Q: What surface does the binder cover on this target, a DUF1579 domain-containing protein from Actinomycetes? The binder is a 74-residue minibinder.

Target: MTHAHDFDFWLGEWDVFGPKGRQVGTSSITSMFAGQSGGMLHEHWHGAGGVEGRSINGYDEERGCWHQTWMDGTGGVLLLDGGLRDGAMVLEAPGQRITWTQLDDDPDGAEVRQVWESSEDGGATWTVAFDGRYRRR

Starting binder: PLSKRARERLEEVIYNYNMLLRIRAARAAASSSASSEARRRAREWRARLLRDLLRAVRRALRRAREEEDEERRQ

Predicted starting complex, target first:
């Protein structure tokens, strides 16, 4: 039994809305190596103001966890690890936590919520850095 | 005085850039043993990000004005 497809609910072309209901960007999540069993995902984020970022994502069988490498157009780099927790994908790095939650039971998965939290005090308190509502295009 | 459209475009841009700024601040704080050189690099990096934000703000204001002008022509 593999966890390689635990993140497949994120596949798709998405319009992404902030907590005030206005669109803040778009995201394209694709299978990197279609036809192979690794379940690797590529993300392309395109945000308001010309913000862009990309990530590659996969289940690392030897470490038993999911991994994401994020890079953005301003030169930011993050490496995150995690996995499914209580039905949500949770990826973490020092002072960073990102949670993806499916918001309906529809087999087509029309909506996903992504919450990115950061901590400046070693995890004692967390603040929301990004709260995005992905709606499938 | 900013129009409603211009305010909304700015909020969308700032939302994206605030995400990046908060992440940098949290990464810097999480590296409590970082050298003074690493802290200097982080400050320079933040300064570059703020300059990118200012450029994006100017573009967003210009685009909002263009959208308003296009509406008047239709």
């Amino acid at each position: 039994m593999t966890h390689a497809h635990d993140f497949d609910f994120w596949l798709g072309e998405w319009d992404v809305f902030g907590p005030k209901g206005r669109q803040v960007g778009t995201s394209s999540i694709t299978s990197m190596f279609a036809g192979q069993s690794g379940g690797m995902l590529h993300e392309h984020w395109h945000g308001a103001g010309g913000v862009e970022g990309r990530s590659i994502n996969g289940y690392d069988e030897e470490r038993g966890c999911w991994h994401q490498t994020w890079m953005d157009g301003t030169g930011g780099v993050l490496l995150l690890d995690g996995g499914l927790r209580d039905g949500a994908m949770v990826l973490e790095a020092p002072g960073q936590r990102i949670t993806w939650t499916q918001l309906d039971d529809d087999p087509d998965g029309a909506e996903v919520r992504q919450v990115w939290e950061s901590s400046e005090d070693g995890g004692a308190t967390w603040t929301v850095a990004f709260d995005g509502r992905y709606r499938r295009r | 005085p900013l129009s409603k459209r211009a305010r909304e475009r700015l909020e969308e841009v700032i939302y994206n850039y605030n995400m990046l700024l908060r992440i940098r601040a949290a990464r810097a704080a999480a590296s409590s043993s970082a050298s003074s050189e690493a802290r200097r690099r982080a400050r320079e990096w933040r300064a570059r990000l703020l300059r990118d934000l200012l450029r994006a703000v100017r573009r967003a204001l210009r685009r909002a004005r263009e959208e308003e002008d296009e509406e008047r022509r239709q």

A: It covers a face of beta strands and adjoining loops, with valines, aromatic side chains and several glycines. Its first helix makes most of the contacts, while the second touches the target around the loops bearing Gly49 and Thr74. All structures and outcomes here are computed, not measured. Each mutant is made from, and compared with, the best design so far, the incumbent.

Q: Is the Glu12→Ile mutant predicted to bind more strongly than the starting design?

A: No, about equally, so it is set aside. Glu12 forms a salt bridge with target Arg22. Isoleucine exchanges that for packing against target Arg22, Val24 and Ala48, apparently an even trade.

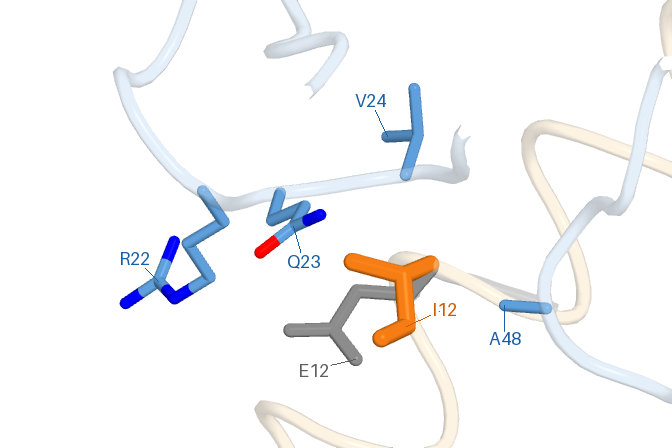
Glu12→Ile beside target Arg22, Val24 and Ala48, with the old side chain gray, the new one orange and target residues blue. Here and below, any dashes link polar atoms that lie close in one sampled model; the text goes by what most predictions agree on, which may be fewer bonds.

Q: Does Arg22→Thr/Ala26→His make the binder bind better?

A: No, predicted binding stays about the same. Binder Thr22 still touches target Ala129 and adds a backbone hydrogen bond to Gln96. His26 reaches further than alanine, bonding to the target's Pro94 backbone. Contacts elsewhere come and go, and the incumbent stays.

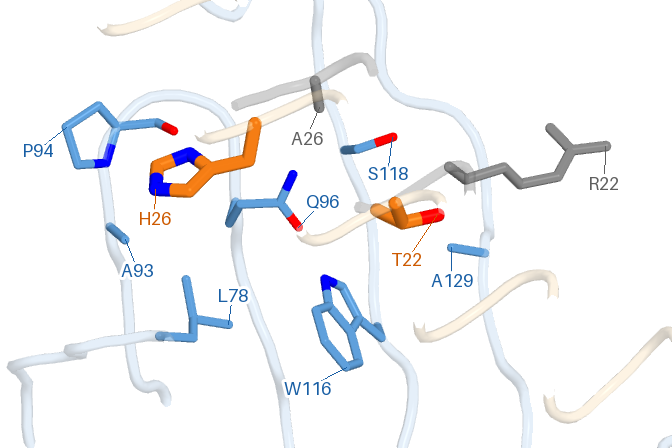
Arg22→Thr/Ala26→His with target Pro94, Gln96 and Ala129.

Q: Does Glu11→Arg/Glu12→Arg retain less affinity than the incumbent?

A: No, modelled affinity is similar, and neither is kept. The salt bridges to target Lys20 and Arg22 vanish, and Arg11 puts a positive charge near the latter. Arg12 hydrogen bonds to the target's Gln23 backbone, which may compensate.

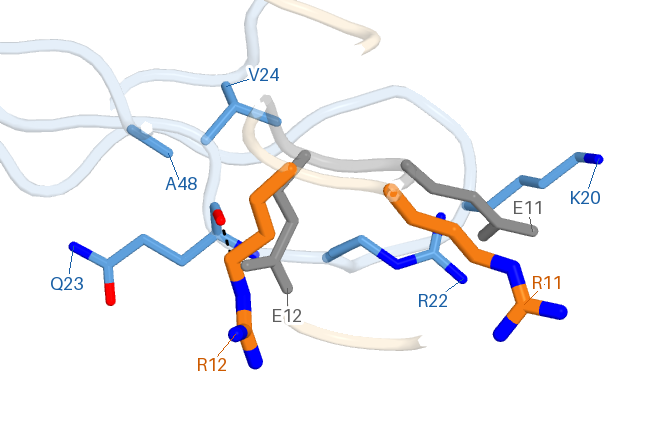
Glu11→Arg/Glu12→Arg with target Lys20, Arg22 and Gln23.

Q: Which way does Arg27→Tyr/Ala56→Pro shift affinity?

A: Downward, by prediction, so both are dropped. Tyr27 still lies against target Leu78 but loses arginine's hydrogen bond to the Val77 backbone. Pro56 keeps alanine's contact with target Gly49, though proline may strain the second helix. Either could be responsible.

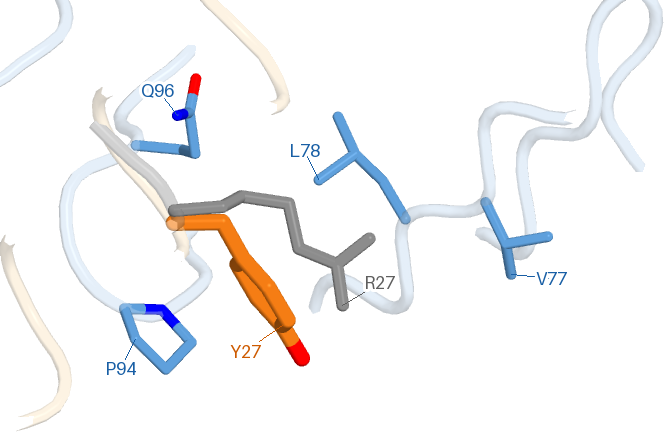
Arg27→Tyr with target Val77 and Leu78.

Q: What effect does Glu12→Ala have on affinity?

A: Predicted affinity increases, and this mutant becomes the incumbent. Alanine gives up the salt bridge to target Arg22 and rests against Val24, while binder Ala25 gains contact with target Glu120. Since isoleucine brings no gain here, small size probably matters more than hydrophobicity.

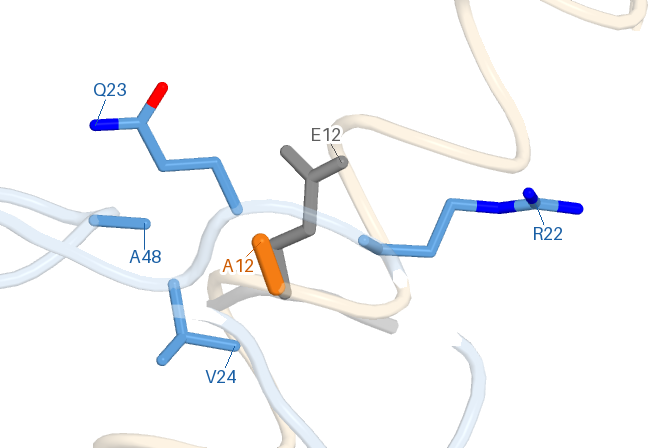
Glu12→Ala with target Arg22 and Val24.

Q: What is the expected effect of Glu8→Asp/Asn16→Ile?

A: Essentially none, so the incumbent stands. Asp8 preserves the salt bridge to target Arg22. Asn16 hydrogen bonds to target Trp45 and the Val24 backbone; isoleucine cannot, but its nonpolar contacts with Val24, Ala48, Val51 and Phe130 may make up the difference.

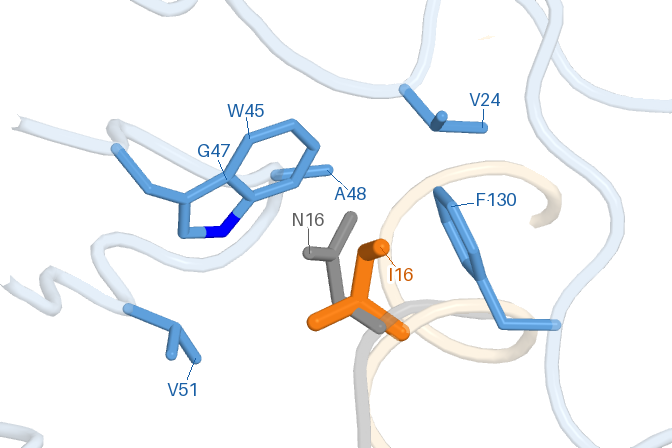
Asn16→Ile with target Val24, Trp45, Val51 and Phe130.

Q: Is the mutant with Glu8→Asp alone a stronger binder?

A: No, it is predicted to be equivalent and is not kept. Either acid pairs with target Arg22, so the shorter reach seems sufficient.

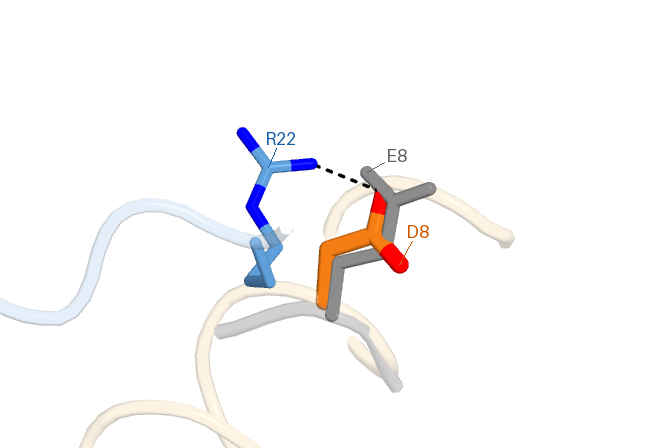
Glu8→Asp with target Arg22.

Q: Does Asn16→Tyr/Trp45→Leu improve binding?

A: No, it binds worse in the model and is discarded. Tyr16 still bonds to the target's Trp45, but not to its Val24 backbone, and binder Tyr17 and Leu20 lose contacts, suggesting crowding. The binder's own Trp45 touches target Gly76 and bonds to the Thr74 backbone, whereas leucine finds no lasting contact. The two effects cannot be separated.

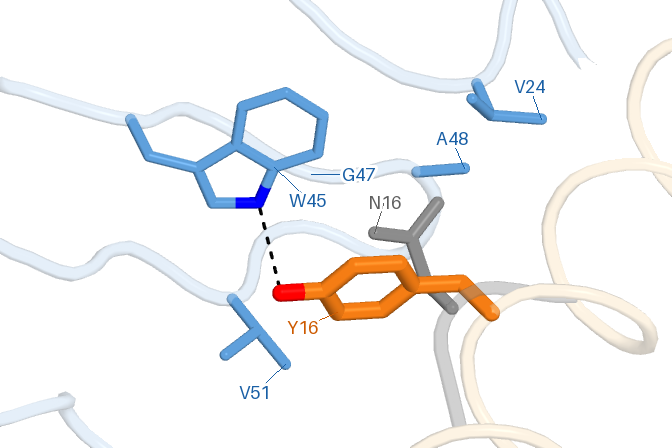
Asn16→Tyr with target Val24, Trp45 and Val51.

Q: Does Tyr17→Phe/Arg22→Lys retain less affinity than the incumbent?

A: No, it is predicted to hold more, and both join Ala12 in the new incumbent. Phe17 loses tyrosine's hydrogen bond to the target's Gly49 backbone but still lies against Gly49 and Val51. Lys22 keeps the contact with target Ala129 and adds a hydrogen bond to the Val128 backbone. That bond or the less polar ring may help, but neither substitution is seen alone.

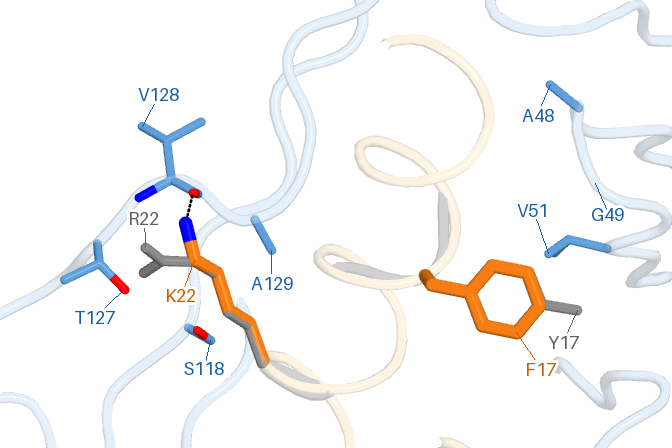
Tyr17→Phe/Arg22→Lys with target Gly49, Val51, Val128 and Ala129.

Q: On this incumbent, which way does Glu8→Asp move affinity?

A: Neither way in the prediction, so Glu8 stays. The salt bridge to target Arg22 persists, although the binder's positively charged Lys4 now sits near that arginine too.

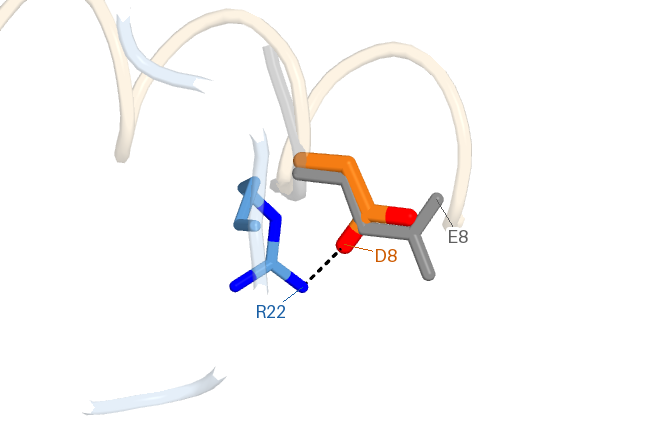
Glu8→Asp beside target Arg22.

Q: How does Glu8→Asp/Glu11→Asp affect affinity?

A: There is no discernible computed effect, and the pair is set aside. Glu11 only grazes target Arg22 in the incumbent, while Asp11 forms a salt bridge with it. Position 8 already pairs with that arginine, so another acid may add little.

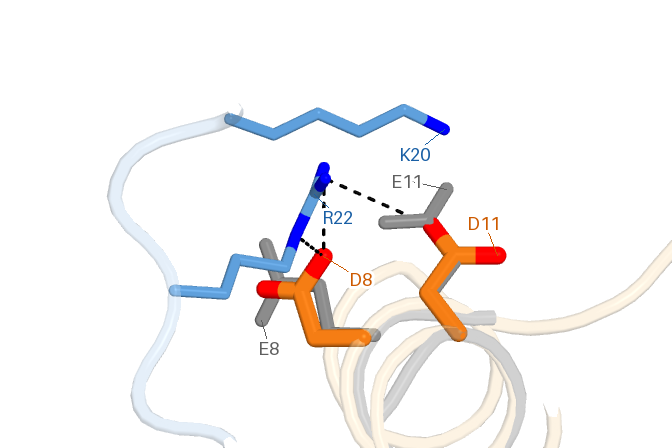
Glu8→Asp/Glu11→Asp with target Lys20 and Arg22.

Q: What should I expect from Glu8→Asp/Ala30→Val?

A: No change in binding is expected, and the incumbent remains. Asp8 again pairs with target Arg22. Valine meets target Pro94 just as alanine does, its extra bulk finding no new partner.

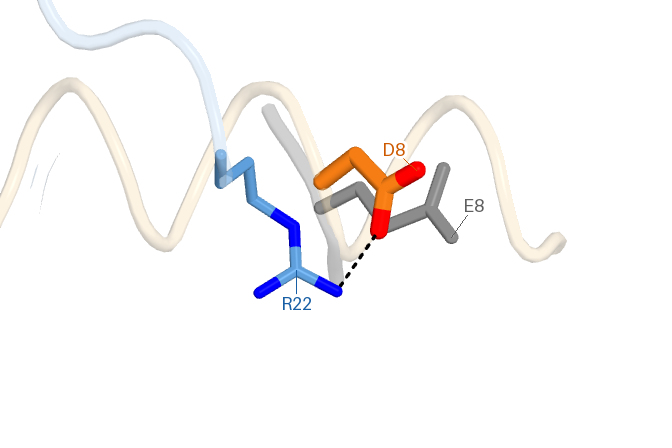
Glu8→Asp next to target Arg22.

Q: Is the Ala28→Leu mutant a stronger binder?

A: No, it is modelled as equivalent, so Ala28 stays. Neither side chain makes a lasting contact with the target. Binder Trp45 gains hydrogen bonds to target Thr74, without evident benefit.

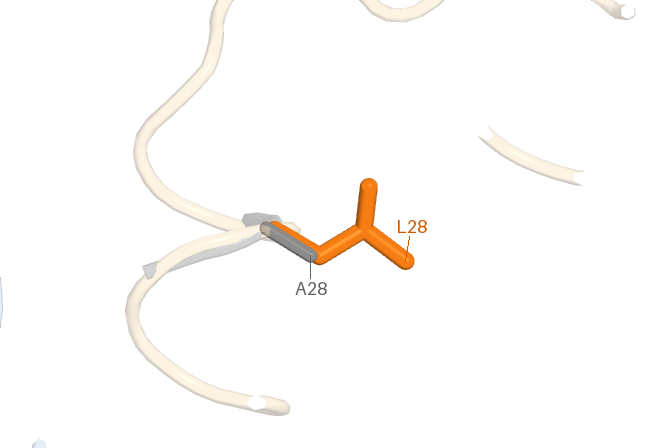
Ala28→Leu, with no target residue near enough to draw.

Q: Does Tyr15→Asn/Asn16→Met make it bind better?

A: No, predicted binding is far worse, and both are rejected. Tyr15 lies against target Pro19, Val24 and Phe130 and hydrogen bonds to the Asp131 backbone; the smaller asparagine loses all of that. Met16 touches target Trp45 and Val51 but lacks Asn16's hydrogen bonds. Because the Ile16 mutant tolerates losing those bonds, the missing ring is the likelier cause, though it is not isolated.

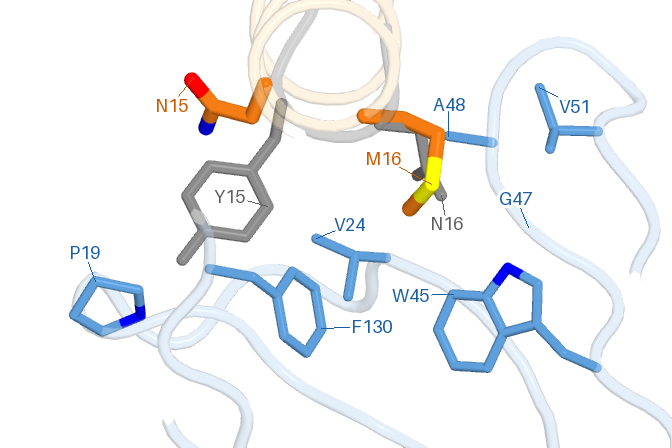
Tyr15→Asn/Asn16→Met with target Pro19, Val24, Trp45 and Phe130.

Q: Does Glu11→Asp alone leave less affinity?

A: No, it retains about the same predicted affinity and is not adopted. A glancing contact with target Arg22 again becomes a salt bridge, suggesting that extra charge pairing here counts for little.

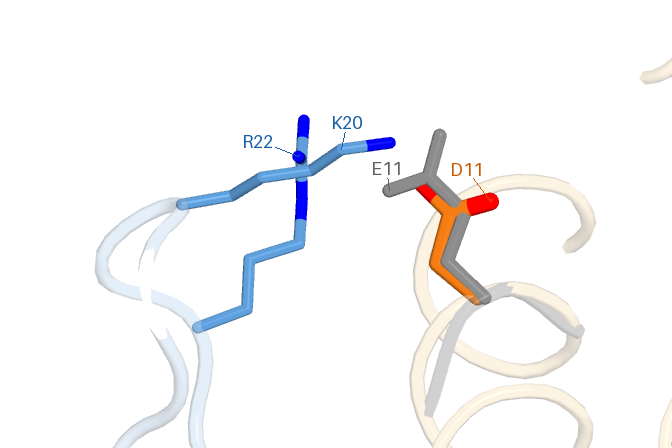
Glu11→Asp with target Lys20 and Arg22.

Q: In which direction does Ala26→Leu/Ala29→Lys shift affinity?

A: Sharply downward in the prediction, so the alanines stay. They sit against target Ser118 and Glu120, respectively. Leu26 meets target Gly95 and Gln96 instead, and Lys29 bonds to the Glu120 backbone. Meanwhile binder Met19 loses target Ala129, and binder Ala30 loses Pro94. One or both longer side chains may lift the helix from its seat.

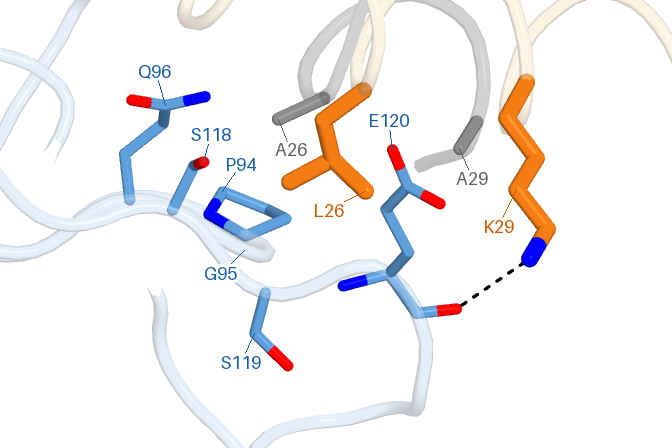
Ala26→Leu/Ala29→Lys with target Gly95, Gln96, Ser118 and Glu120.

Q: What does Ile23→Trp do to affinity?

A: Computed affinity decreases, and Ile23 stays. Tryptophan keeps the contact with target Trp116 and the backbone hydrogen bond to Gln96, and also reaches Gly76 and Leu78. The contacts do not explain the loss; perhaps the large ring fits only with strain.

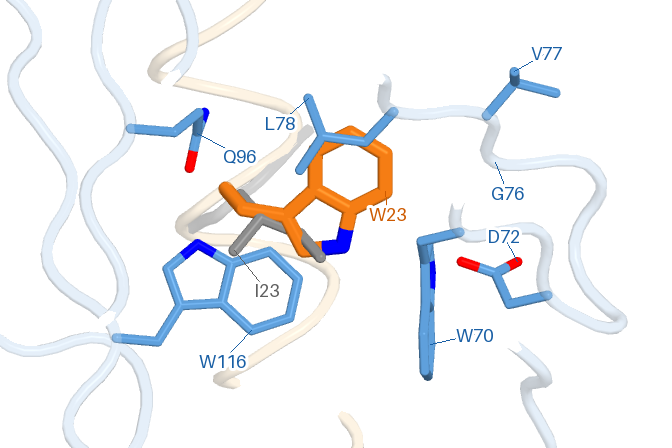
Ile23→Trp with target Gly76, Leu78, Gln96 and Trp116.

Q: What is the expected effect of Arg27→Lys?

A: None to speak of, so Arg27 remains. Lysine, also long and positive, preserves the hydrogen bond to the target's Val77 backbone and adds contact with Leu78.

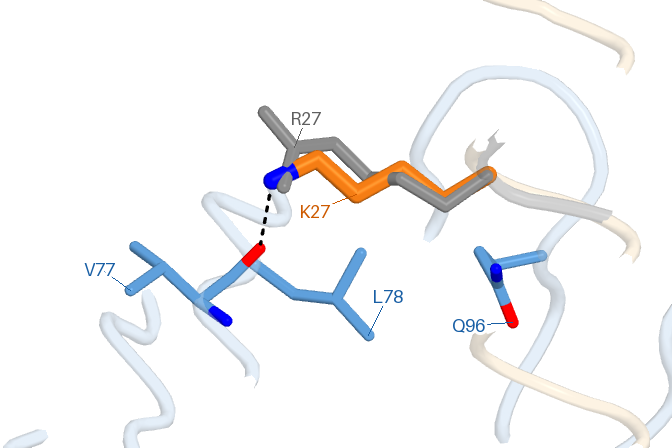
Arg27→Lys with target Val77, Leu78 and Gln96.

Q: Is the Ala29→Leu/Ala30→Gly mutant stronger than the incumbent?

A: No, it is predicted to be weaker and is dropped. Leu29 only brushes target Glu120, where alanine sits closely, and Gly30 lacks the methyl group that meets target Pro94. Glycine may also loosen the helix, but either substitution could contribute.

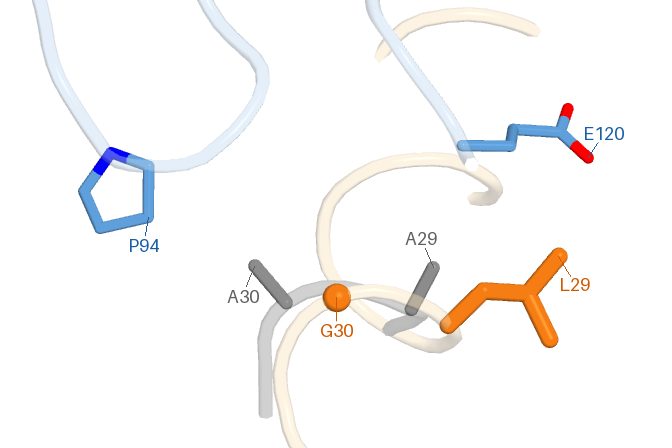
Ala29→Leu/Ala30→Gly with target Pro94 and Glu120.

Q: Which design comes out best overall?

A: The one carrying Glu12→Ala/Tyr17→Phe/Arg22→Lys. It is predicted to bind far better than the start, with a confidently modelled interface.

Final binder: PLSKRARERLEAVIYNFNMLLKIRAARAAASSSASSEARRRAREWRARLLRDLLRAVRRALRRAREEEDEERRQ

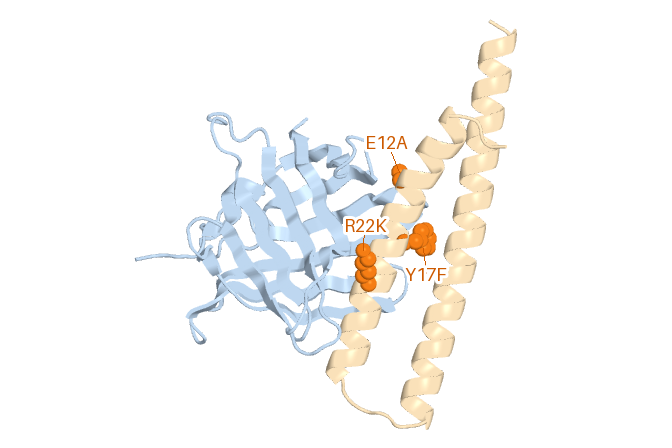
The final complex, with the target pale blue, the binder pale orange and the side chains from Glu12→Ala/Tyr17→Phe/Arg22→Lys as orange spheres.

Q: What does this target want from a binder?

A: The predictions favor a closely seated helix that combines nonpolar packing with hydrogen bonds to the target's backbone. Binder Tyr15 covers target Pro19, Val24 and Phe130, binder Phe17 and Leu20 meet Val51, and binder Ile23 meets Trp116. Binder Asn16, Lys22 and Arg27 bond to the target backbone at Val24, Val128 and Val77, respectively, though isoleucine appears acceptable at 16 and lysine at 27. Alanine is favored at binder position 12 and suits 26, 29 and 30, although mutants with His26 or Val30 hold level. Extra salt bridges to target Arg22 bring no predicted gain.

The predictions disfavor tryptophan at 23. With less certainty, because these substitutions come in pairs, they also argue against removing the ring at 15, tyrosine at 16 or 27, leucine at 26 or 45, long side chains at 29, and glycine or proline within the helices.